The target is an Amphi-Trp domain-containing protein from Micrococcaceae.

Target sequence: MASYVGAERASSTDPRDWGRALAVALERLLEAARLDGRYAQHEHLCGVDLVLRIEEDGDGAKVAVRWVPEDGDADGGESERLAS

Starting nanobody binder, numbered sequentially along its chain: EVQLVESGGGLVQPGGSLRLSCAASGVTFSNNAMGWFRQAPGKGREFVATHTRYRGRGRTNYADSVKGRFTISRDNAGNSVYLQMNSLRAEDTAVYYCLFRKIASDITEENYAYWGQGTQVTVSS

Folding the sequences together gives this model.
């Protein structure tokens, strides 16, 4: 199971001003996925559900997104339970 | 602060084997990925293999070009990662970089990635 997140701060509490931060957050999410060897491009997010969370951060907002790809999707990876 | 020390590179003939090691220090995150990328002259960095630890589960992933020849492993403490490279070919010649990536457990946590300085692997007659 894998989980990819990205976040960015917006300097405004007005939702109309959060677009830049969302775009940056998505880019960071895709970069994290690429570092795990997933061939993740913007097209691979089409049609999937992402979790969006907005949190207050001073006089602005933290914009965060999460993508949890299904195990065994196109990357061919193998999972195992680790001893703790 | 995470520091990565790679070792095990060298010169080897085609068909030979090498074992790369990467030791991480300053690691305090239980959810992380460690792995290897490589960069051949005139090319960008290419994914090789990764081992991910997340919420008590491990996952390995390999580039298609190395499946069946390379094996990634991690010691029980999780601070070192190894790449066993068998049946080496001239096209495996590259600088191999160790990667450590913190995996956020909460949606708002920061992601961090740390790279080693690289170790040269040369496959030549």
């Amino acid at each position: 199971m894998a989980s990819y997140v990205g976040a960015e701060r917006a300097s405004s509490t007005d939702p109309r001003d959060w677009g830049r931060a969302l775009a940056v957050a998505l880019e960071r999410l895709l970069e994290a996925a690429r570092l795990d060897g997933r061939y993740a491009q913007h097209e691979h997010l089409c049609g999937v559900d992402l979790v969006l969370r907005i949190e207050e951060d001073g006089d602005g907002a933290k914009v965060a997104v999460r993508w949890v790809p299904e195990d065994g999707d196109a990357d061919g990876g193998e999972s195992e339970r680790l001893a703790s | 602060e995470v520091q990565l020390v790679e070792s095990g590179g060298g010169l080897v003939q085609p068909g030979g084997s090498l074992r790369l090691s990467c030791a991480a220090s300053g690691v305090t995150f239980s959810n992380n990925a460690m792995g290897w990328f490589r960069q051949a002259p005139g090319k960008g960095r290419e994914f090789v293999a990764t081992h991910t630890r997340y919420r008590g589960r491990g996952r390995t992933n390999y580039a298609d070009s190395v499946k069946g020849r390379f094996t990634i492993s991690r010691d029980n403490a999780g601070n070192s990662v190894y790449l066993q490279m068998n049946s080496l070919r001239a096209e495996d010649t590259a600088v191999y970089y160790c990667l450590f990536r913190k995996i956020a457990s909460d949606i708002t946590e920061e992601n961090y990635a740390y790279w080693g300085q690289g170790t040269q692997v040369t496959v030549s007659s």

All structures here are computed models of the two proteins together, and the binding outcomes are predicted from them rather than measured.

## Variant 1: R101Y

The binder mutation R101Y is predicted to be severely damaging. In the starting design, which serves as the first parent, this CDR3 arginine lies against target L35 and forms a salt bridge with target D36, both on a helix. With tyrosine, the binder has no reliable placement. The lost charge or the rigid ring could be responsible, but there are no new contacts to tell us which.

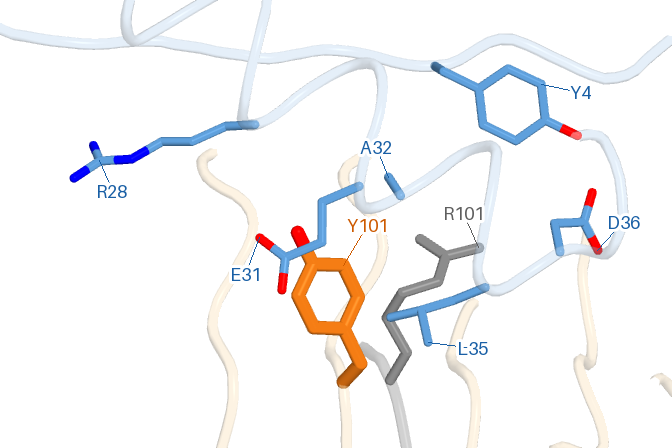
R101Y beside target A32, L35 and D36, with the old side chain gray, the new one orange and target residues blue. Only one of the repeated predictions is pictured each time, with dashes for its possible hydrogen bonds; a bond that most other predictions lack is treated as absent in the text.

## Variant 2: N111W and A113E

Together, N111W and A113E come out far behind in the prediction. In the parent's CDR3, N111 hydrogen-bonds to the backbone of target V5, while A113 grazes target L35. The variant yields no trustworthy complex. Tryptophan may be too large to replace the small amide, and glutamate brings charge near a hydrophobic side chain, so either could contribute.

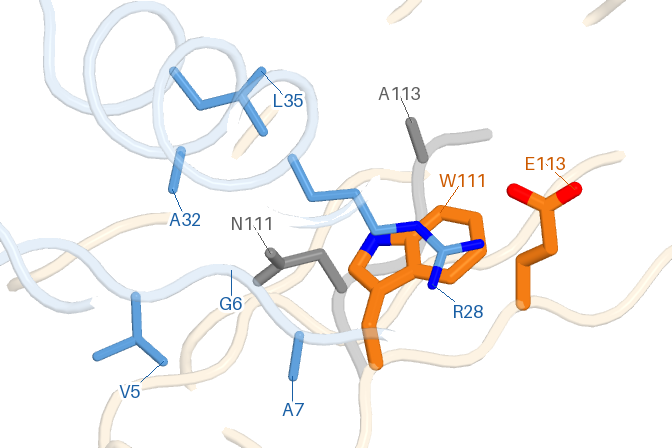
N111W and A113E with target V5, G6, A7 and L35.

## Variant 3: E109L and E110R

Predicted affinity decreases with E109L and E110R. In the parent's CDR3, E109 only brushes target V5, but E110 forms a salt bridge with target K62. Arginine would turn that attraction into repulsion. This is a plausible cause, although the variant's binding geometry is uncertain and neither mutation is tested alone.

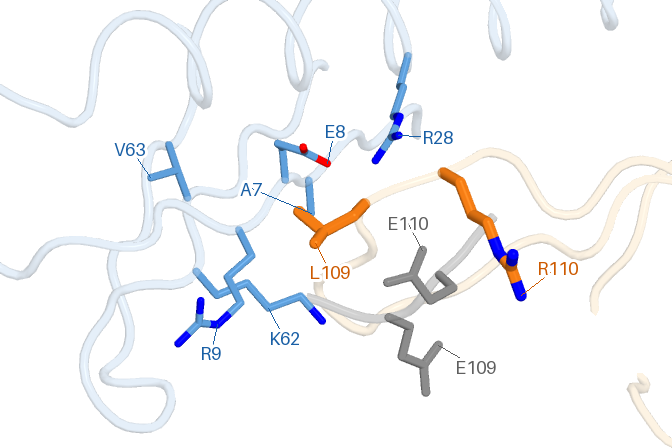
E109L and E110R laid onto the parent's pose, near target A7, R28 and K62.

## Variant 4: T50Y, T52R and G58S

The CDR2 mutations T50Y, T52R and G58S are predicted to be very harmful. In the parent, T50 rests against target D36, T52 lightly touches it, and G58 pairs backbone to backbone with target E80. No dependable arrangement emerges for the variant. Replacing small threonines with much larger residues may overcrowd the space around D36.

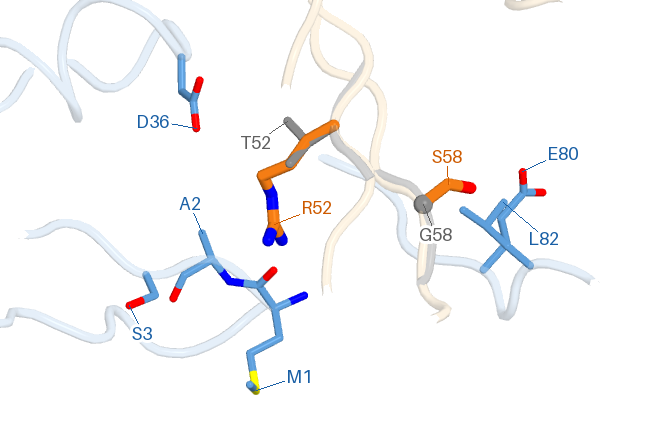
G58S and T52R superimposed on the parent's pose, with target D36, E80 and L82.

## Variant 5: R53K

R53K is predicted to be tolerated, with essentially no change, and is not carried forward. Arginine and lysine at this CDR2 position both lie against target L82, although binder R59 loses contact with target G77 in the variant. Both side chains are long and positively charged, which probably makes them interchangeable here.

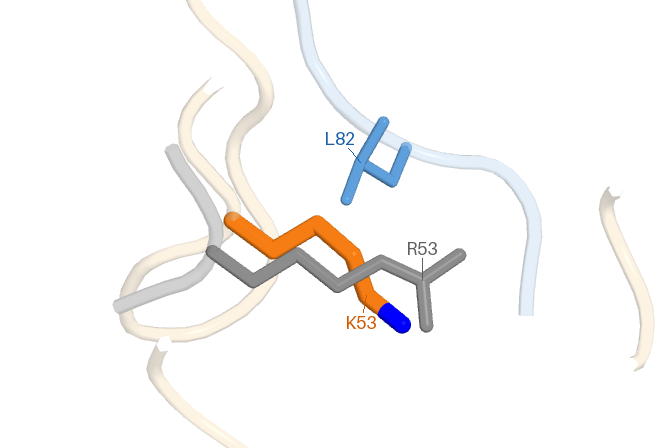
The binder's R53K mutation next to target L82.

## Variant 6: Y54V

Y54V comes out level in the prediction, so the parent stays. The CDR2 tyrosine touches target M1 and hydrogen-bonds to target R66, whereas the shorter valine makes no lasting contact. These interactions apparently add little: a hydrogen bond at an interface may simply replace one otherwise made with water.

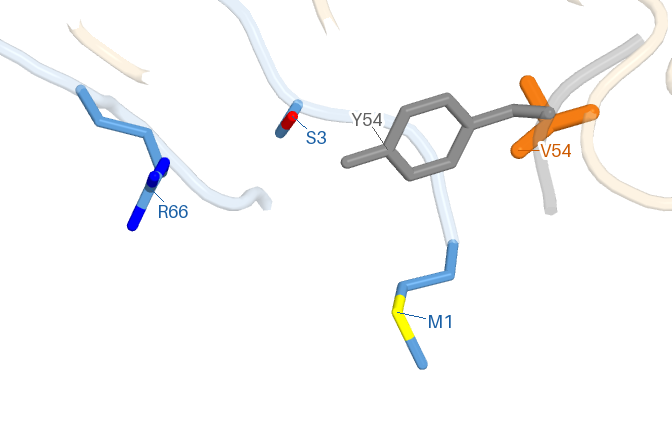
Y54V with target M1, S3 and R66.

## Variant 7: R59A, R101K and T108K

With R59A, R101K and T108K, predicted affinity decreases sharply. The parent's R59, in CDR2, forms a salt bridge with target D75 and a hydrogen bond with target S79. In CDR3, R101 pairs with target D36, and T108 contacts target E55 and K62. The variant cannot be placed reliably. Alanine removes polar interactions, and lysine at 108 might repel K62, but the effects cannot be separated.

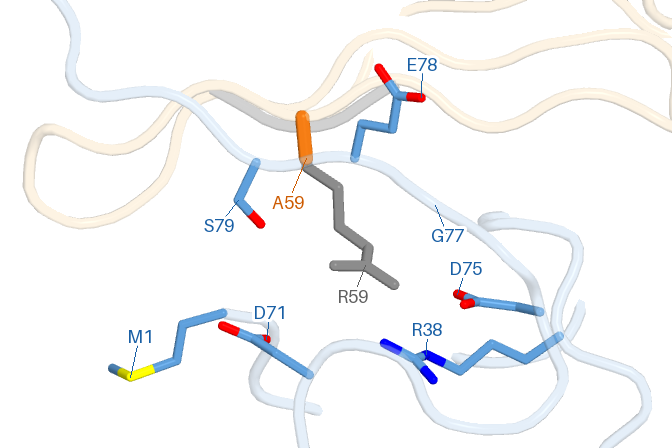
R59A laid onto the parent's pose, near target R38, D75 and S79.

## Variant 8: R101L

R101L is predicted to be advantageous, and this variant becomes the parent. Leucine gives up the salt bridge with target D36 but lies against both L35 and D36 of that helix. Binder T52 now hydrogen-bonds to D36, and binder T50 bonds to its backbone, while binder N61 loses its bond there.

A reasonable inference is that a medium-sized hydrophobic residue suits L35 while letting CDR2 satisfy the aspartate. Since leucine is also uncharged, tyrosine's poor showing probably reflects its size or shape more than the missing charge.

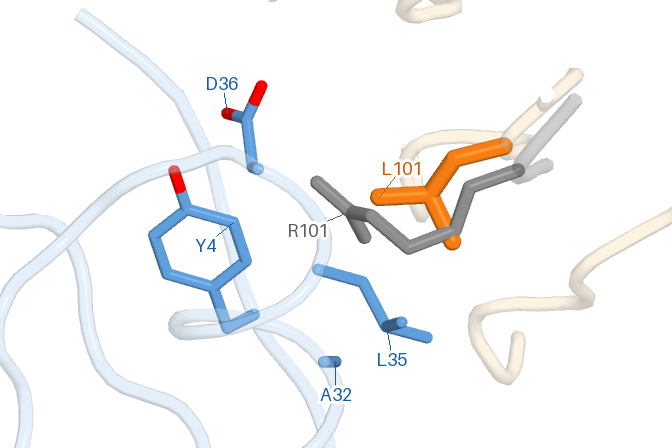
R101L among target Y4, A32, L35 and D36.

## Variant 9: L99D and E109A

The CDR3 pair L99D and E109A falls behind the new parent in the prediction. Binder L99 rests on target L35, which aspartate hardly reaches, and binder T50 loses its bond to the target D36 backbone. Position 109 only skims target V5 in either form. Trading a hydrophobic contact for a charge at 99 is therefore the likelier cause.

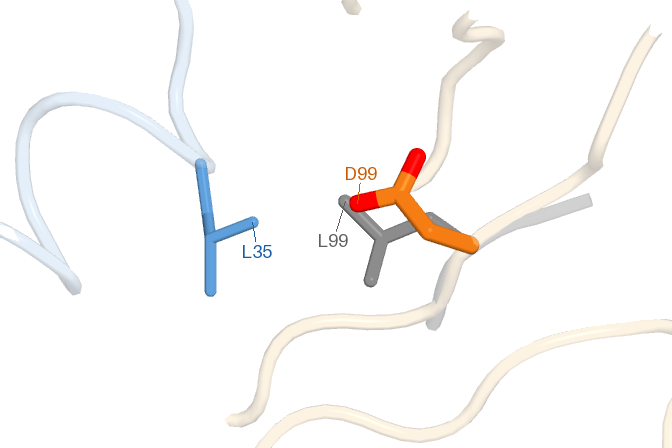
L99D beside target L35.

## Variant 10: I103V, D106E and I107V

I103V, D106E and I107V, all in CDR3, are predicted to be harmful in combination. Position 103 loses faint contacts with target Y4 and D36, and 106 remains peripheral. V107 touches the same target patch as isoleucine, including V51, R53, A64 and R66. Elsewhere, binder E110 leaves target A7. The shorter valines may fill space less well, but these modest contact changes do not clearly explain the result.

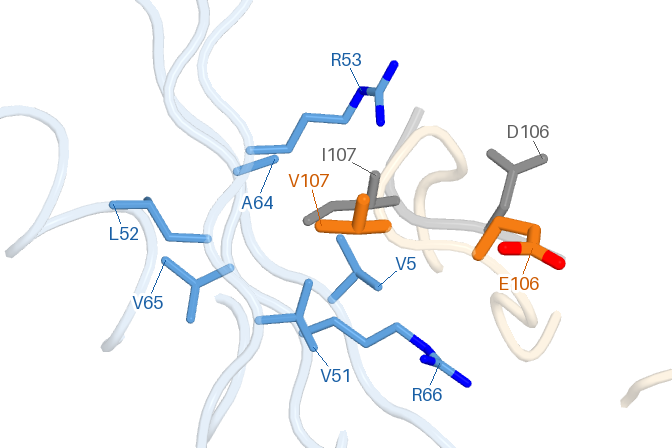
I107V and D106E with target V5, V51, R53, A64 and R66.

## Variant 11: R55K, G58S and L101R

Predicted affinity decreases with R55K, G58S and L101R. In CDR2, K55 keeps a positive charge near target R66, and S58 preserves the backbone pairing with target E80 while adding contact with target L82. Restoring R101 recovers the salt bridge to target D36, but the hydrogen bonds that binder T50 and T52 gained in variant 8 disappear. That reversal points to position 101, without ruling out the other mutations.

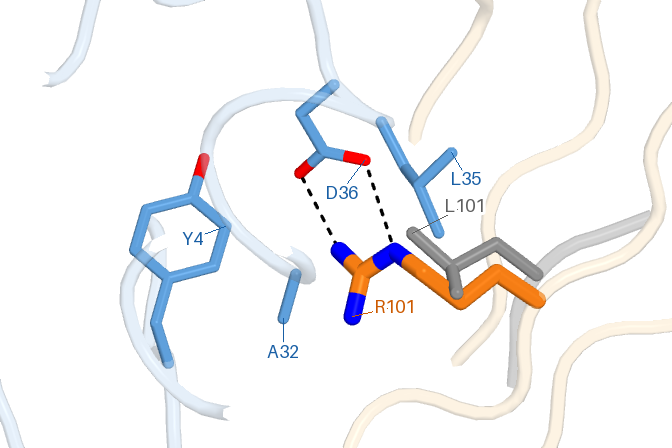
L101R among target Y4, A32, L35 and D36.

## Variant 12: I103P

I103P is predicted to be highly damaging. The CDR3 isoleucine only grazes target A2, S3, Y4 and D36, and proline has no persistent contact. In CDR2, Y54 also loses its interactions with target S3 and R66. Such losses seem too small for the outcome, given that Y54V is tolerated. Proline restricts the backbone and removes its hydrogen-bond donor, so it may distort the loop.

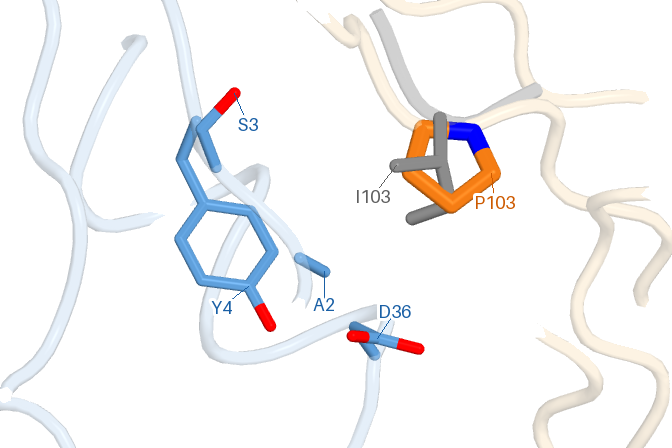
I103P near target A2, S3, Y4 and D36.

## Variant 13: T108F

T108F is predicted to be harmless but brings no gain, and the parent is retained. In this parent, the CDR3 threonine makes only glancing contact with target R53 and K62. Phenylalanine settles against target R53. Aromatic rings can associate favorably with arginine, but here that contact seems insufficient to matter.

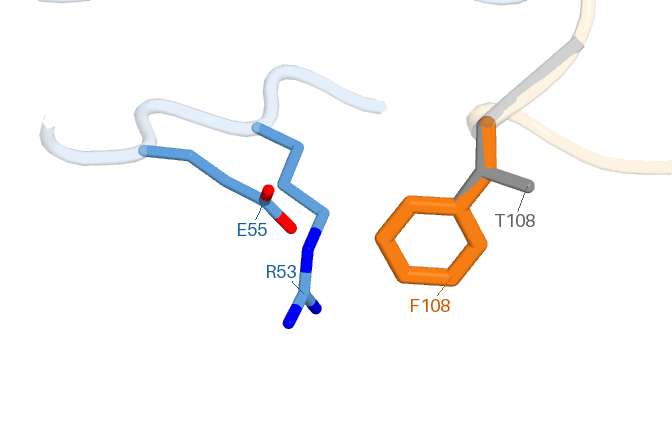
T108F with target R53 and E55.

## Variant 14: L101D

L101D comes out far behind in the prediction. The parent's leucine contacts target L35 and D36, while the variant has no credible bound position. Aspartate is close to leucine in size, so charge is the likely problem: it would sit beside both a hydrophobic residue and another carboxylate.

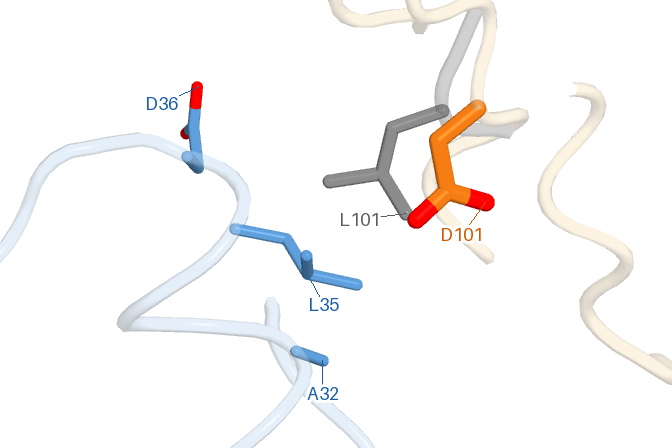
L101D overlaid on the parent's pose, beside target A32, L35 and D36.

## Variant 15: T52I and I107V

Combining T52I and I107V causes a large decrease in predicted affinity. Isoleucine lacks the hydroxyl with which binder T52 can hydrogen-bond to target D36, and it touches target A2 instead. V107 retains target V51, R53 and R66 but loses A64 and V65. The setback exceeds that of variant 10, which also contains I107V. This suggests that the polar contact at 52 matters, though neither variant isolates it.

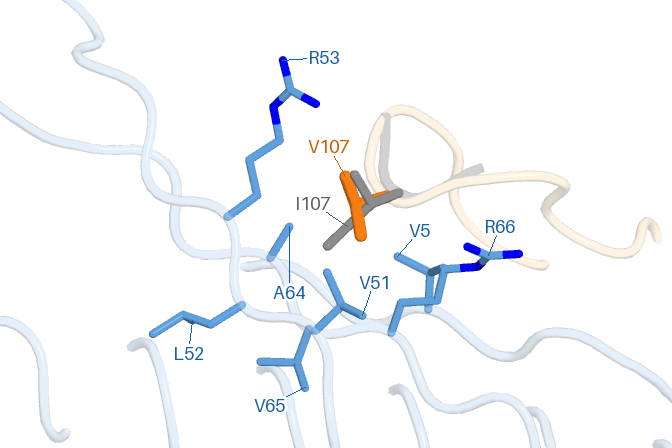
I107V against target V51, R53, A64, V65 and R66.

## Variant 16: R59H, I107D and T108F

R59H, I107D and T108F are predicted to be helpful together, and all pass into the new parent. In CDR2, R59 sits against the similarly charged target R38. Histidine, usually neutral, instead hydrogen-bonds to target S79 and the backbone of target G77 and E78. Nearby, binder N61 gains bonds to the target backbone at D36 and G77.

In CDR3, D107 only brushes target V5 and R66, while F108 takes over much of the patch that I107 covered, contacting target V51, L52, R53, A64 and R66. Because T108F alone is neutral, the gain needs at least one of its companions. Removing isoleucine may make room for the ring, and histidine may separately relieve repulsion.

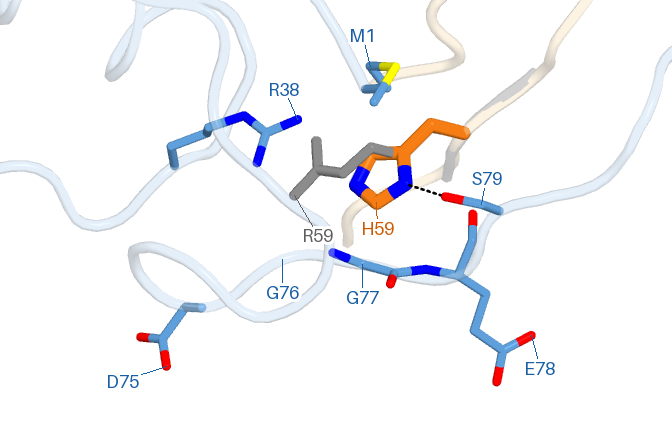
R59H with target R38, G77, E78 and S79.

## Variant 17: I103Y, S105T and N111R

The CDR3 mutations I103Y, S105T and N111R are predicted to be damaging. I103 lies against target S3, whereas tyrosine merely skims target D36. Position 105 has no stable contact either way. N111 bonds to the target backbone at S3 and V5 and touches A32; arginine keeps the S3 bond and leans on target Y4 instead. Binder T50 also loses its hydrogen bonds to D36. Asparagine's compact amide may fit this backbone better, but the tyrosine could share the blame.

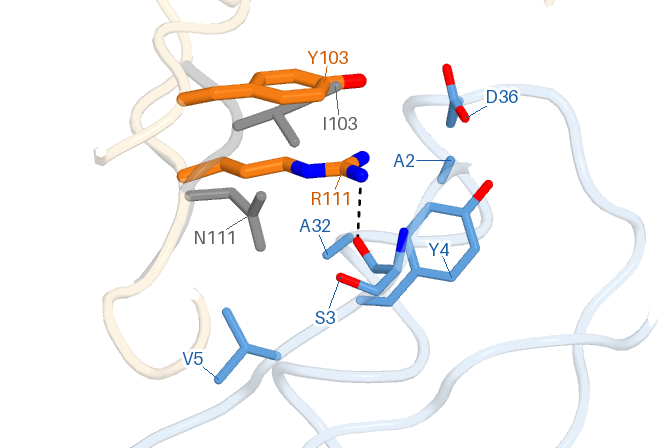
N111R and I103Y near target S3, Y4, V5, A32 and D36.

## Variant 18: A33S and A104P

A33S with A104P comes out ahead in the prediction, and both are carried forward. In CDR1, alanine scarcely reaches target D36, whereas serine hydrogen-bonds to it with little added bulk. Binder L101 shifts its contact from target L35 to D36. Neither residue at CDR3 position 104 holds a target contact. The new bond is an appealing explanation, but proline could also help by stiffening the loop in a suitable shape.

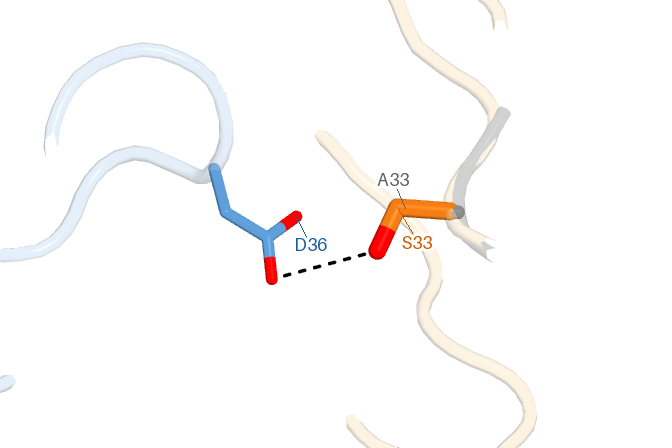
A33S beside target D36.

## Variant 19: R55A and F108A

Predicted affinity decreases with R55A and F108A, so the parent stands. R55A removes a CDR2 positive charge near target R66, which would ordinarily be expected to help. F108A takes the ring off target V51, R53, A64 and R66, leaving a hydrogen bond from the binder backbone to target K62. Binder D107 gains a salt bridge with target R53 but loses its backbone bond to R66. Uncovering the patch probably outweighs any electrostatic benefit.

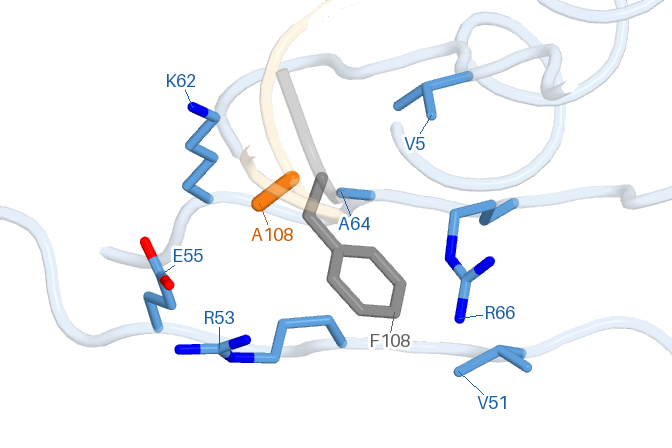
F108A with target V51, R53, K62, A64 and R66.

## What the predictions favor

The best design is variant 18, which carries A33S, R59H, R101L, A104P, I107D and T108F. It comes out far ahead of the starting design in the prediction, although its modeled interface is only moderately certain.

Final sequence: EVQLVESGGGLVQPGGSLRLSCAASGVTFSNNSMGWFRQAPGKGREFVATHTRYRGRGHTNYADSVKGRFTISRDNAGNSVYLQMNSLRAEDTAVYYCLFLKIPSDDFEENYAYWGQGTQVTVSS

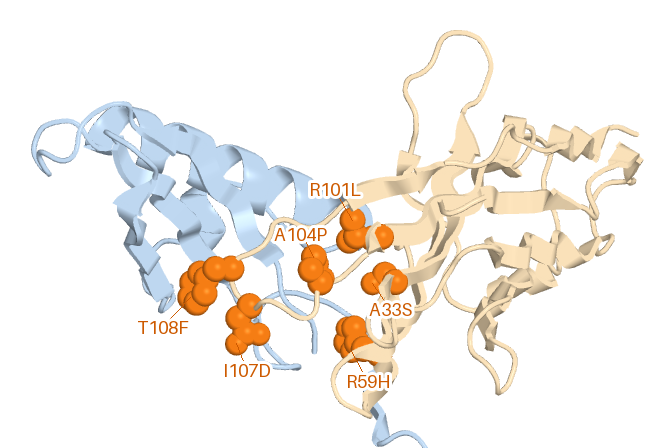
The final complex, with the target pale blue, the binder pale orange and side chains that differ from the start as orange spheres.

At the target's helix, the predictions favor hydrophobic company for L35, supplied by binder F37, L99 and W115, and small hydroxyl-bearing partners for D36, supplied by binder S33, T50 and T52. At binder position 101, leucine is preferred to arginine despite the latter's salt bridge, while tyrosine and aspartate are strongly disfavored.

On the target's strands, the patch formed by V51, R53, A64 and R66 appears to want a substantial hydrophobic side chain. The best design provides F108, with its neighbor D107 forming a salt bridge to target R66. The binder's compact N111 bonds to the target backbone at S3 and V5. Toward the target's other end, binder G56, G58 and T60 pair with the backbone of L82, E80 and E78, and binder H59 offers hydrogen bonds without a fixed positive charge near target R38.

Binder positions 53 and 54 accept the substitutions tried, whereas proline at 103 is strongly disfavored. With less certainty, because the mutations come in groups, the predictions also argue against bulky residues at binder positions 50, 52 and 111, a negative charge at 99, a positive charge at 110, and shrinking whichever side chain covers the target's strand patch.